The target is a viral A-type inclusion protein from Sphingobacteriaceae, possibly a single domain of it: MKKIFYLLSASTILLGSCQQQATKEAVKHQQLAEEAIMVHDEIMPQIAHFDKTTVKIDSILENLGQVLIKDPKADTATIRIDLITLKSNLEAATENMMTWMKEYNPDSTAVTYQEAEIQKIKAMKKQFEDVSLESNKKLGKL

The starting binder is a nanobody: QVQLVESGGGLVQPGRSLRLSCAASGYQFKIYWWAWYRQAPGKQRELVASILIGRFLWYADSVKGRFTISRDNGKNTVYLQMNSLKPEDTAVYYCNVRFIYYWGQGTQVTVSS

The two are predicted to dock like this:
């Protein structure tokens, strides 16, 4: 009689604790996935802008003589290097996002996985911001 | 809520073509990324093709050169042109956007003699 009551009580306590922990983890990984996706959504408009910027860079590089018409004192050798570097940085940022979207699993229930993916997408947000600033500096003079 | 409606599946002979369509409705954000997945009987759902901003394309090796993903931004619609179909392409095909956790009914593609 007494052992049966203890077994029922222990089973009830264990089941409640397991359900509470499982519910807590399920909610947390979903919240983290939602955060990762929101950061991703903030970046996505910039990919279209980066694509257009790459086309503009290619046009300038093909017609550097037009830069000299506007500013005869322009250092076209430095401009060429800067624009090639900027194009590489634009493409690297876009490729990082492409890779992340292919590999990211929003359905993972592992909290440590979702935390790591949030750090990756936040680092990409910073990368996109830095490349945008470089673009404004290097193209704003032209 | 967001609804995804796939269409264009059917039963076809090997070597034939099908064109799948997917329309999204109820979506409040601009759709930058579309993906097609498929799930064969007894297998896990797998990514088949994706398109980012209409320009950056990805294909699974098993379909590369045979399948073409495209989009119509004005209609919030994505397409999958499937050429040279093989029995191994038999599956339910699903579209997805922005990592949505829920799925539509999909569209059945069956490639059989």

The site is mostly helical. Target residues I37, M44, I47, M98, W100 and M101 form a hydrophobic surface, accompanied by polar H40, charged D41, D51 and K102, and a loop carrying Y104 and P106. Numbering is sequential along each chain, with no antibody scheme, and "position" always refers to the binder. Each variant is built on and compared with the template, the best design so far. All structures and binding effects here are computed, and only experiments could confirm them.

What happens with F to I at position 99? This CDR3 phenylalanine lies against target I37, H40, W100, M101 and P106. Computed binding goes down, and the model cannot place the binder reliably. In this template, the smaller side chain may leave too much hydrophobic surface uncovered.

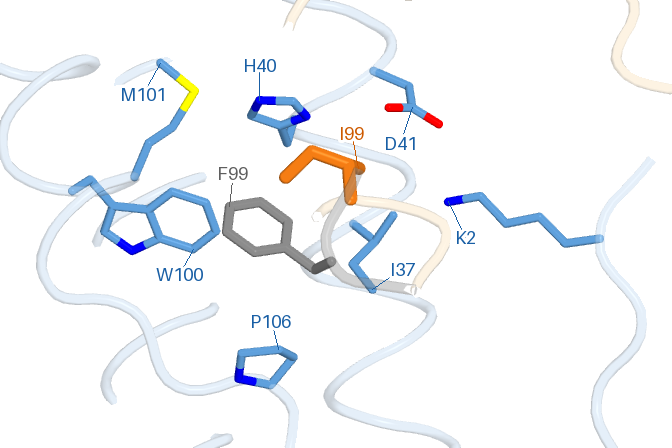
F to I at position 99 near target I37, W100 and M101, with the old side chain gray, the new one orange and the target blue. Only one of the repeated predictions is pictured each time, with dashes for its possible hydrogen bonds; a bond that most other predictions lack is treated as absent in the text.

Suppose we combine L to A at position 52, F to R at 56 and Y to N at 101? The first two, in CDR2, share target M98, while the CDR3 tyrosine hydrogen-bonds to the backbone of target P106. The result is a predicted loss with no dependable pose, plausibly from stripping away nonpolar contact.

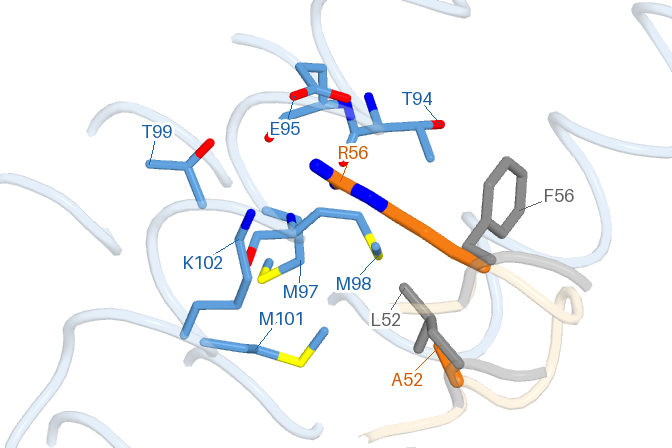
F to R at position 56 and L to A at 52, overlaid on the template's pose near target T94, M98 and M101.

How about L to Y at position 52, F to R at 56 and Y to I at 101? The leucine touches target M44, I47, M98 and M101; the phenylalanine, D51, T94 and M98; the tyrosine, P106 and D107. The modelled interaction gets weaker and its geometry uncertain. Arginine recurs here and may suit this patch poorly, though it is never tested alone.

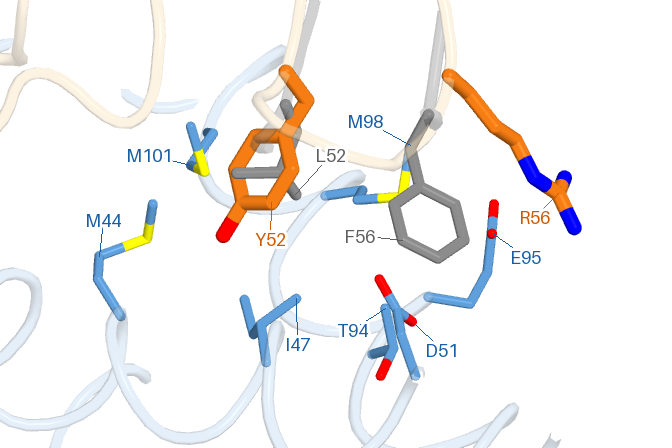
L to Y at position 52 and F to R at 56, near target M44, D51 and M98.

What follows from I to Y at position 31, F to Y at 56 and F to I at 99? The CDR1 isoleucine has no stable partner, while the two rings cover the target around M98 and W100, respectively. Computed binding goes up sharply, and this becomes the template.

The binder shifts. Its Y31 now covers target M44, P45 and A48, Y56 rests on target T94 and M98, and I99 fits against target I37, H40, W100, M101 and Y104. Binder Y27 and Y32 gain hydrogen bonds to target D41. A better-engaged CDR1 is a plausible reason, but no single substitution can take the credit. Notice that I99, unfavorable alone, is carried forward: a residue has to be judged in its context.

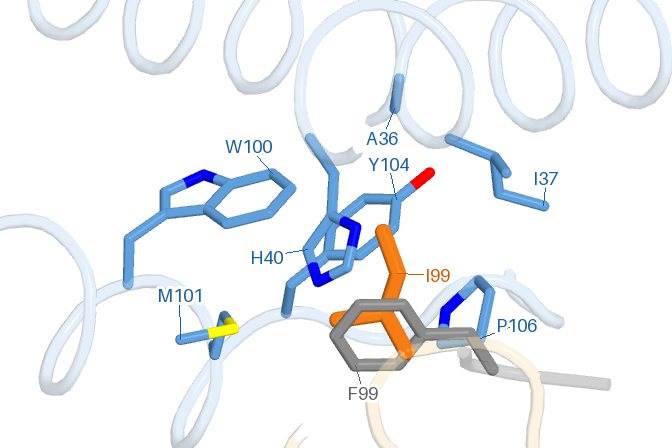
F to I at position 99, among target I37, H40, W100, M101 and Y104.

Where do L to K at position 52, R to K at 55 and I to V at 100 take us? The leucine contacts target M44 and M98, the arginine forms a salt bridge with target D51, and the isoleucine meets target I37. The predicted loss is large, with no trustworthy pose. Burying a charge between methionines is a likely cost.

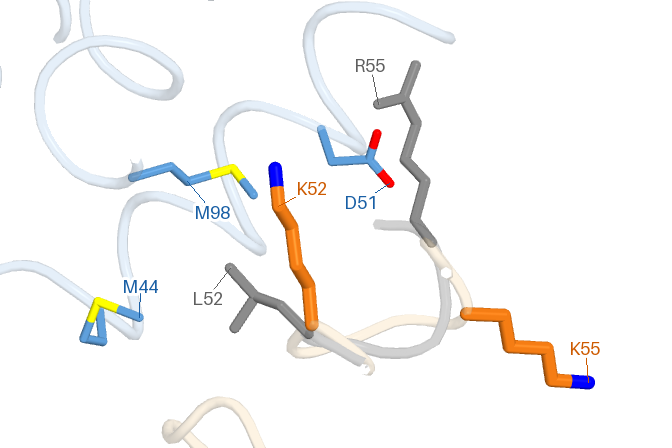
L to K at position 52 and R to K at 55, overlaid on the template's pose near target M44, D51 and M98.

What does W to F at position 33 do by itself? This CDR1 tryptophan spans target M98, M101 and K102. Computed binding drops steeply, and the binder's placement becomes unclear. Being aromatic is apparently not enough; the broader indole is probably needed to cover these long side chains.

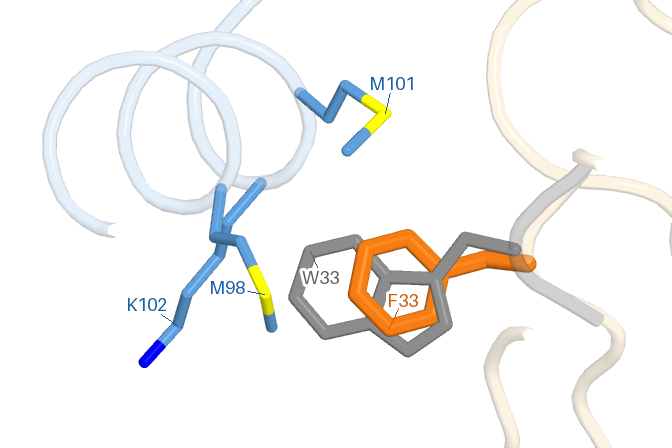
W to F at position 33, beside target M98, M101 and K102.

And Y to L at position 56, where the ring rests on target T94 and M98? The modelled interaction gets much weaker. Leucine only grazes target I47, T94 and M98, suggesting that a flat ring offers reach and surface that a shorter, branched side chain cannot.

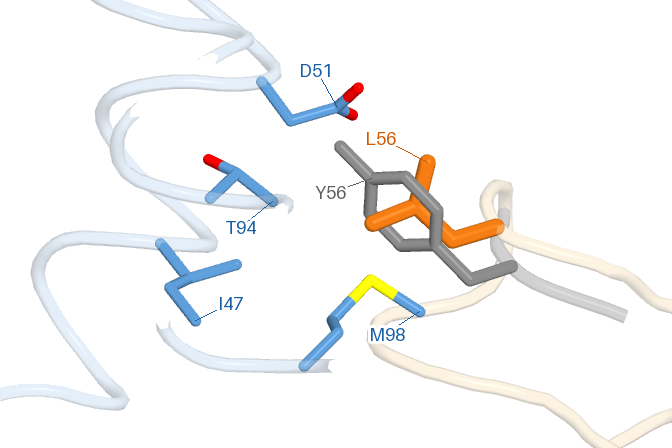
Y to L at position 56, near target I47, T94 and M98.

What if we make L to R at position 52, I to Y at 99 and I to K at 100? The leucine lies against target M44 and M98, and both isoleucines touch target I37. This is predicted to diminish binding greatly, and no reliable pose emerges. Two new charges facing hydrophobic surface may be responsible.

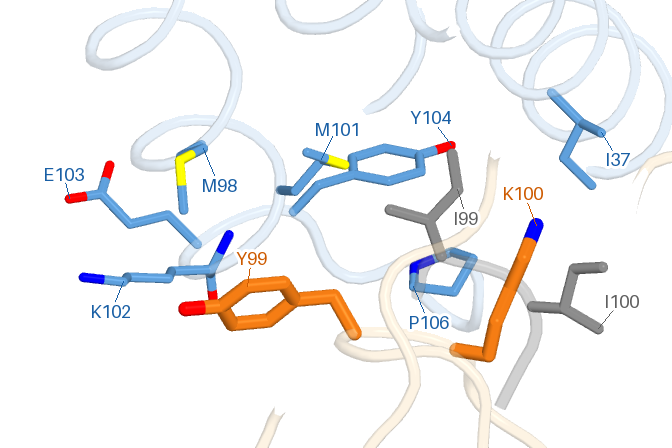
I to Y at position 99 and I to K at 100, overlaid on the template's pose near target I37, M101 and Y104.

How do Y to N at position 32, R to Y at 98 and I to W at 99 fare? The tyrosine touches target H40 and hydrogen-bonds to D41, the arginine meets target M101, and the isoleucine occupies the patch around target W100. Computed binding is essentially unchanged, so the template stays.

In a shifted pose, binder N32 and Y98 have no steady partners, but W99 keeps the isoleucine's contacts and hydrogen-bonds to the backbone of target M101. Binder R55 gains a salt bridge to target E91, while binder Y27 loses its bond to target D41. Gains and losses appear to cancel.

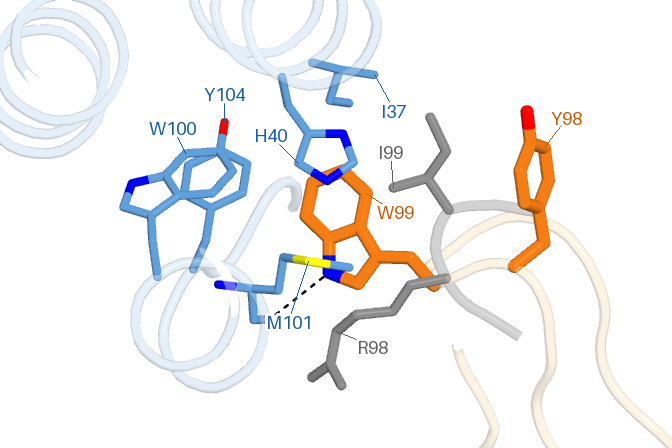
I to W at position 99 and R to Y at 98, with the old binder overlaid on the new pose near target H40, W100 and M101.

What would you expect from Y to N at position 32, I to F at 53 and Y to L at 101? In turn, the old residues contact target H40 and D41; I47, A48 and D51; and P106. A large predicted loss follows. Without a dependable pose, contacts cannot tell us why.

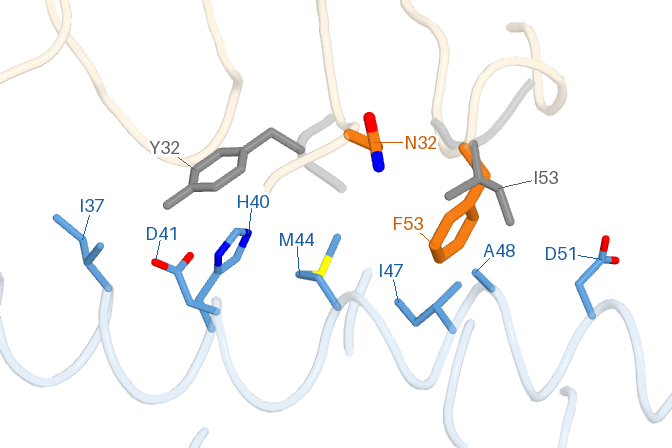
I to F at position 53 and Y to N at 32, overlaid on the template's pose near target D41, A48 and D51.

What about Y to F at position 56, R to I at 98 and I to L at 99? Their target partners include M98, M101 and W100, respectively. Computed binding falls a long way, leaving the pose uncertain. The missing hydroxyl, lost charge or altered branching could each matter.

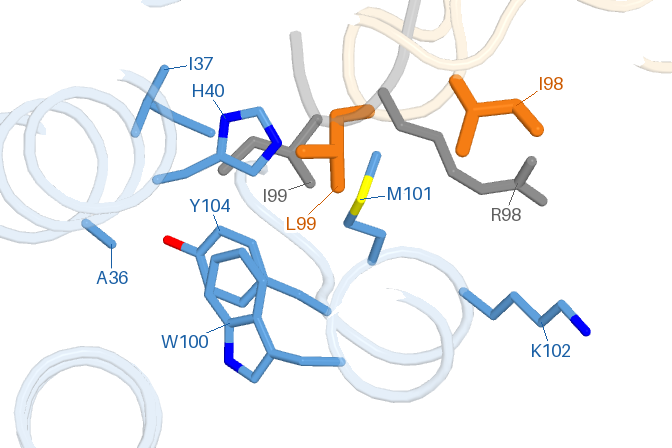
I to L at position 99 and R to I at 98, near target I37, W100 and M101.

How does W to E at position 58 play out? This CDR2 tryptophan has no lasting target contact in the template. The substitution is predicted to boost binding, and the variant becomes the template. The glutamate forms a salt bridge with target K102, although binder R98 loses touch with target M101. The likely benefit is that an idle side chain now complements a nearby charge.

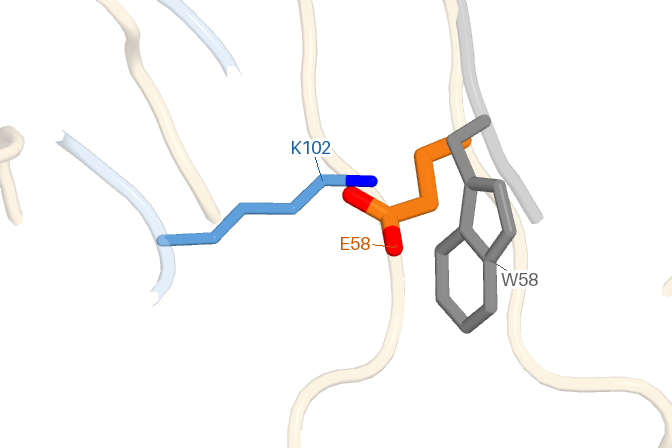
W to E at position 58, beside target K102.

What comes of L to A at position 52, L to P at 57 and I to V at 99? The first touches target M44, I47 and M98, the second has no steady partner, and the third reaches target I37 and its neighbors. The modelled interaction gets far weaker. The pose shifts, alanine only brushes target M98, and valine loses target I37. Shorter side chains probably leave gaps, and proline may distort CDR2.

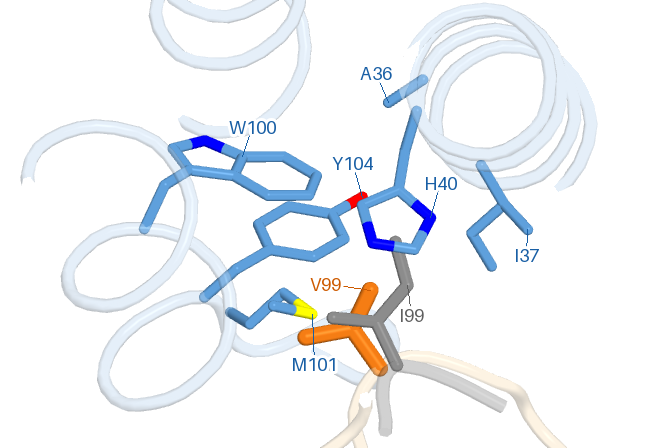
I to V at position 99, among target I37, H40, W100 and Y104.

Suppose we take Y to A at position 32, L to A at 52 and I to T at 53? The old residues meet target H40 and D41; M44, I47 and M98; and A48 and D51. Computed binding goes down heavily, with no convincing placement. Too much packing surface has probably been removed.

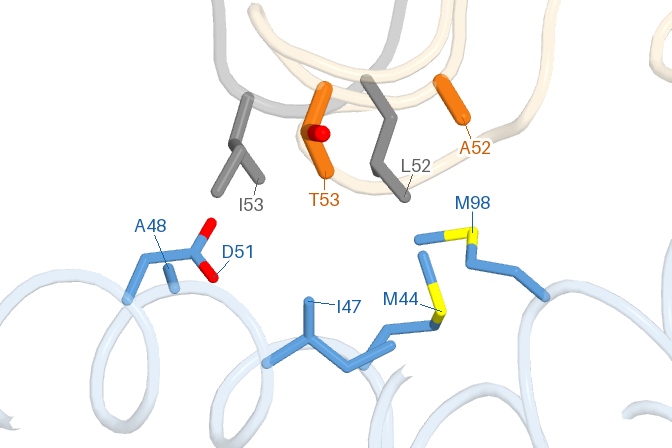
I to T at position 53 and L to A at 52, near target M44, I47, A48 and D51.

What is the effect of Y to F at position 31, Y to H at 32 and I to S at 53? Together these residues track the target helix from H40 to D51. The predicted loss is large and the pose unresolved. Changed hydrogen bonding or serine's small size might contribute, but the effects cannot be separated.

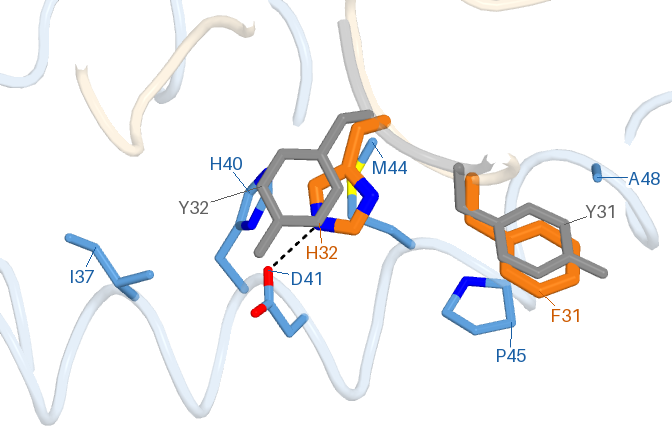
Y to F at position 31 and Y to H at 32, near target H40, D41, M44 and P45.

How does the template respond to Y to H at position 32, W to Q at 33 and R to K at 55? Their target partners include D41, M101 and D51, respectively. The modelled interaction weakens greatly. Histidine retains the hydrogen bond and lysine the salt bridge, but glutamine finds no steady partner. That points toward the missing tryptophan, consistent with its earlier replacement alone.

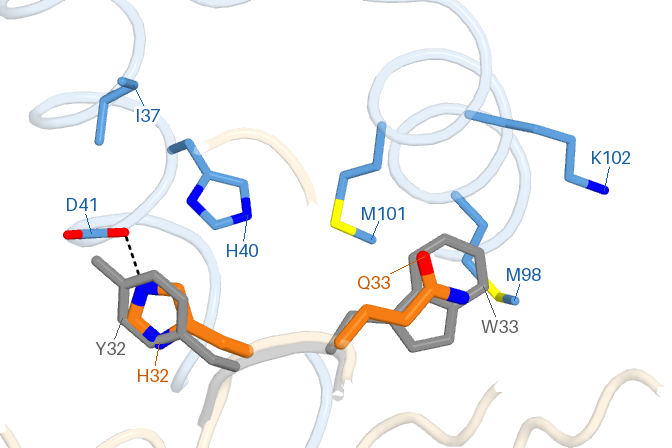
Y to H at position 32 and W to Q at 33, near target D41, M98 and M101.

And Y to F at position 27, Y to D at 32 and R to H at 55? Both tyrosines hydrogen-bond to target D41, and the arginine pairs with target D51. This is predicted to diminish binding severely. Both bonds to D41 vanish, and histidine offers D51 a hydrogen bond in place of the salt bridge. The new aspartate may also repel target D41.

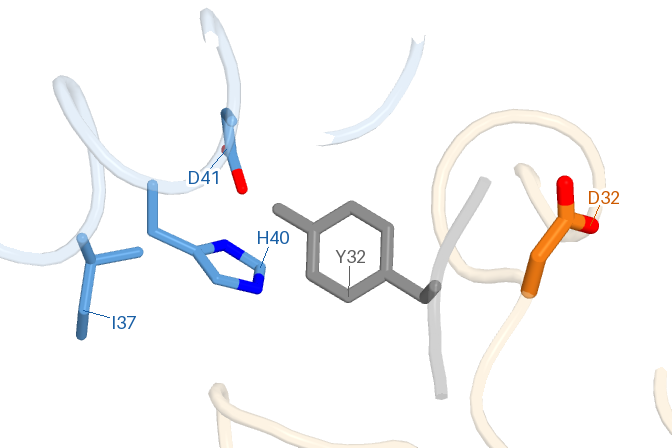
Y to D at position 32, near target I37, H40 and D41.

What do Y to L at position 32, I to V at 99 and I to L at 100 bring? The tyrosine engages target H40 and D41, and both isoleucines contact target I37. Computed binding goes down sharply. Binder L100 still reaches target I37, but V99 keeps only target H40 and Y104, and binder L32 merely skims the helix. Hydrophobicity apparently cannot make up for lost fit and hydrogen bonding.

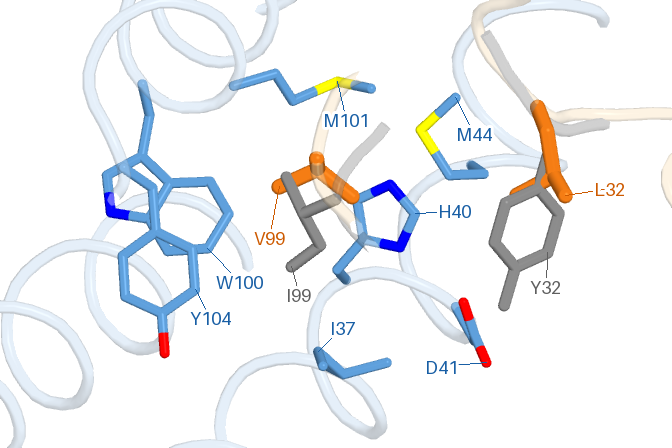
I to V at position 99 and Y to L at 32, near target I37, H40, D41 and Y104.

The best design overall carries I to Y at position 31, F to Y at 56, W to E at 58 and F to I at 99. Its interface is modelled with confidence, and its predicted binding is far stronger than the starting nanobody's: QVQLVESGGGLVQPGRSLRLSCAASGYQFKYYWWAWYRQAPGKQRELVASILIGRYLEYADSVKGRFTISRDNGKNTVYLQMNSLKPEDTAVYYCNVRIIYYWGQGTQVTVSS

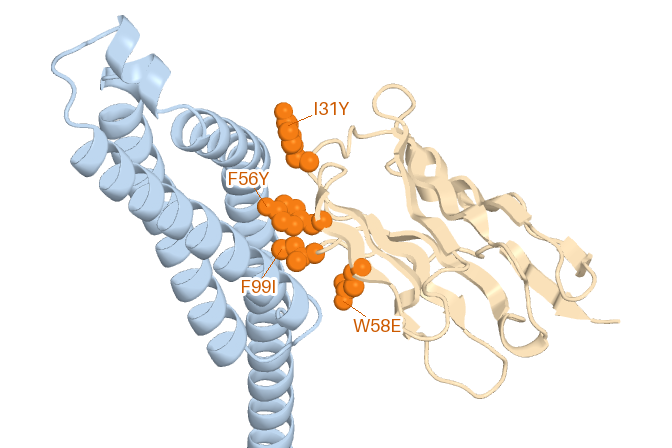
The final complex, with the target pale blue, the binder pale orange and the substituted side chains as orange spheres.

So what does this target want? The predictions favor close hydrophobic packing with matched polar partners around it. In the binder, that means tryptophan at 33 over target M98 and M101, and tyrosine at 56 against target T94 and M98, both supported by single substitutions. Combined changes suggest tyrosine at 31, leucine at 52, and isoleucines at 53, 99 and 100, although position 99 depends on context and can also accommodate tryptophan.

For the target's charges, the predictions favor glutamate at 58 facing K102 and, less directly, a positive residue at 55 facing D51 and hydrogen-bond donors at 27 and 32 facing D41. They argue against shrinking the side chains at 33 and 56 and, on the evidence of combined changes, against alanine at 52, valine at 99, charges on the hydrophobic surface, or an acid beside target D41.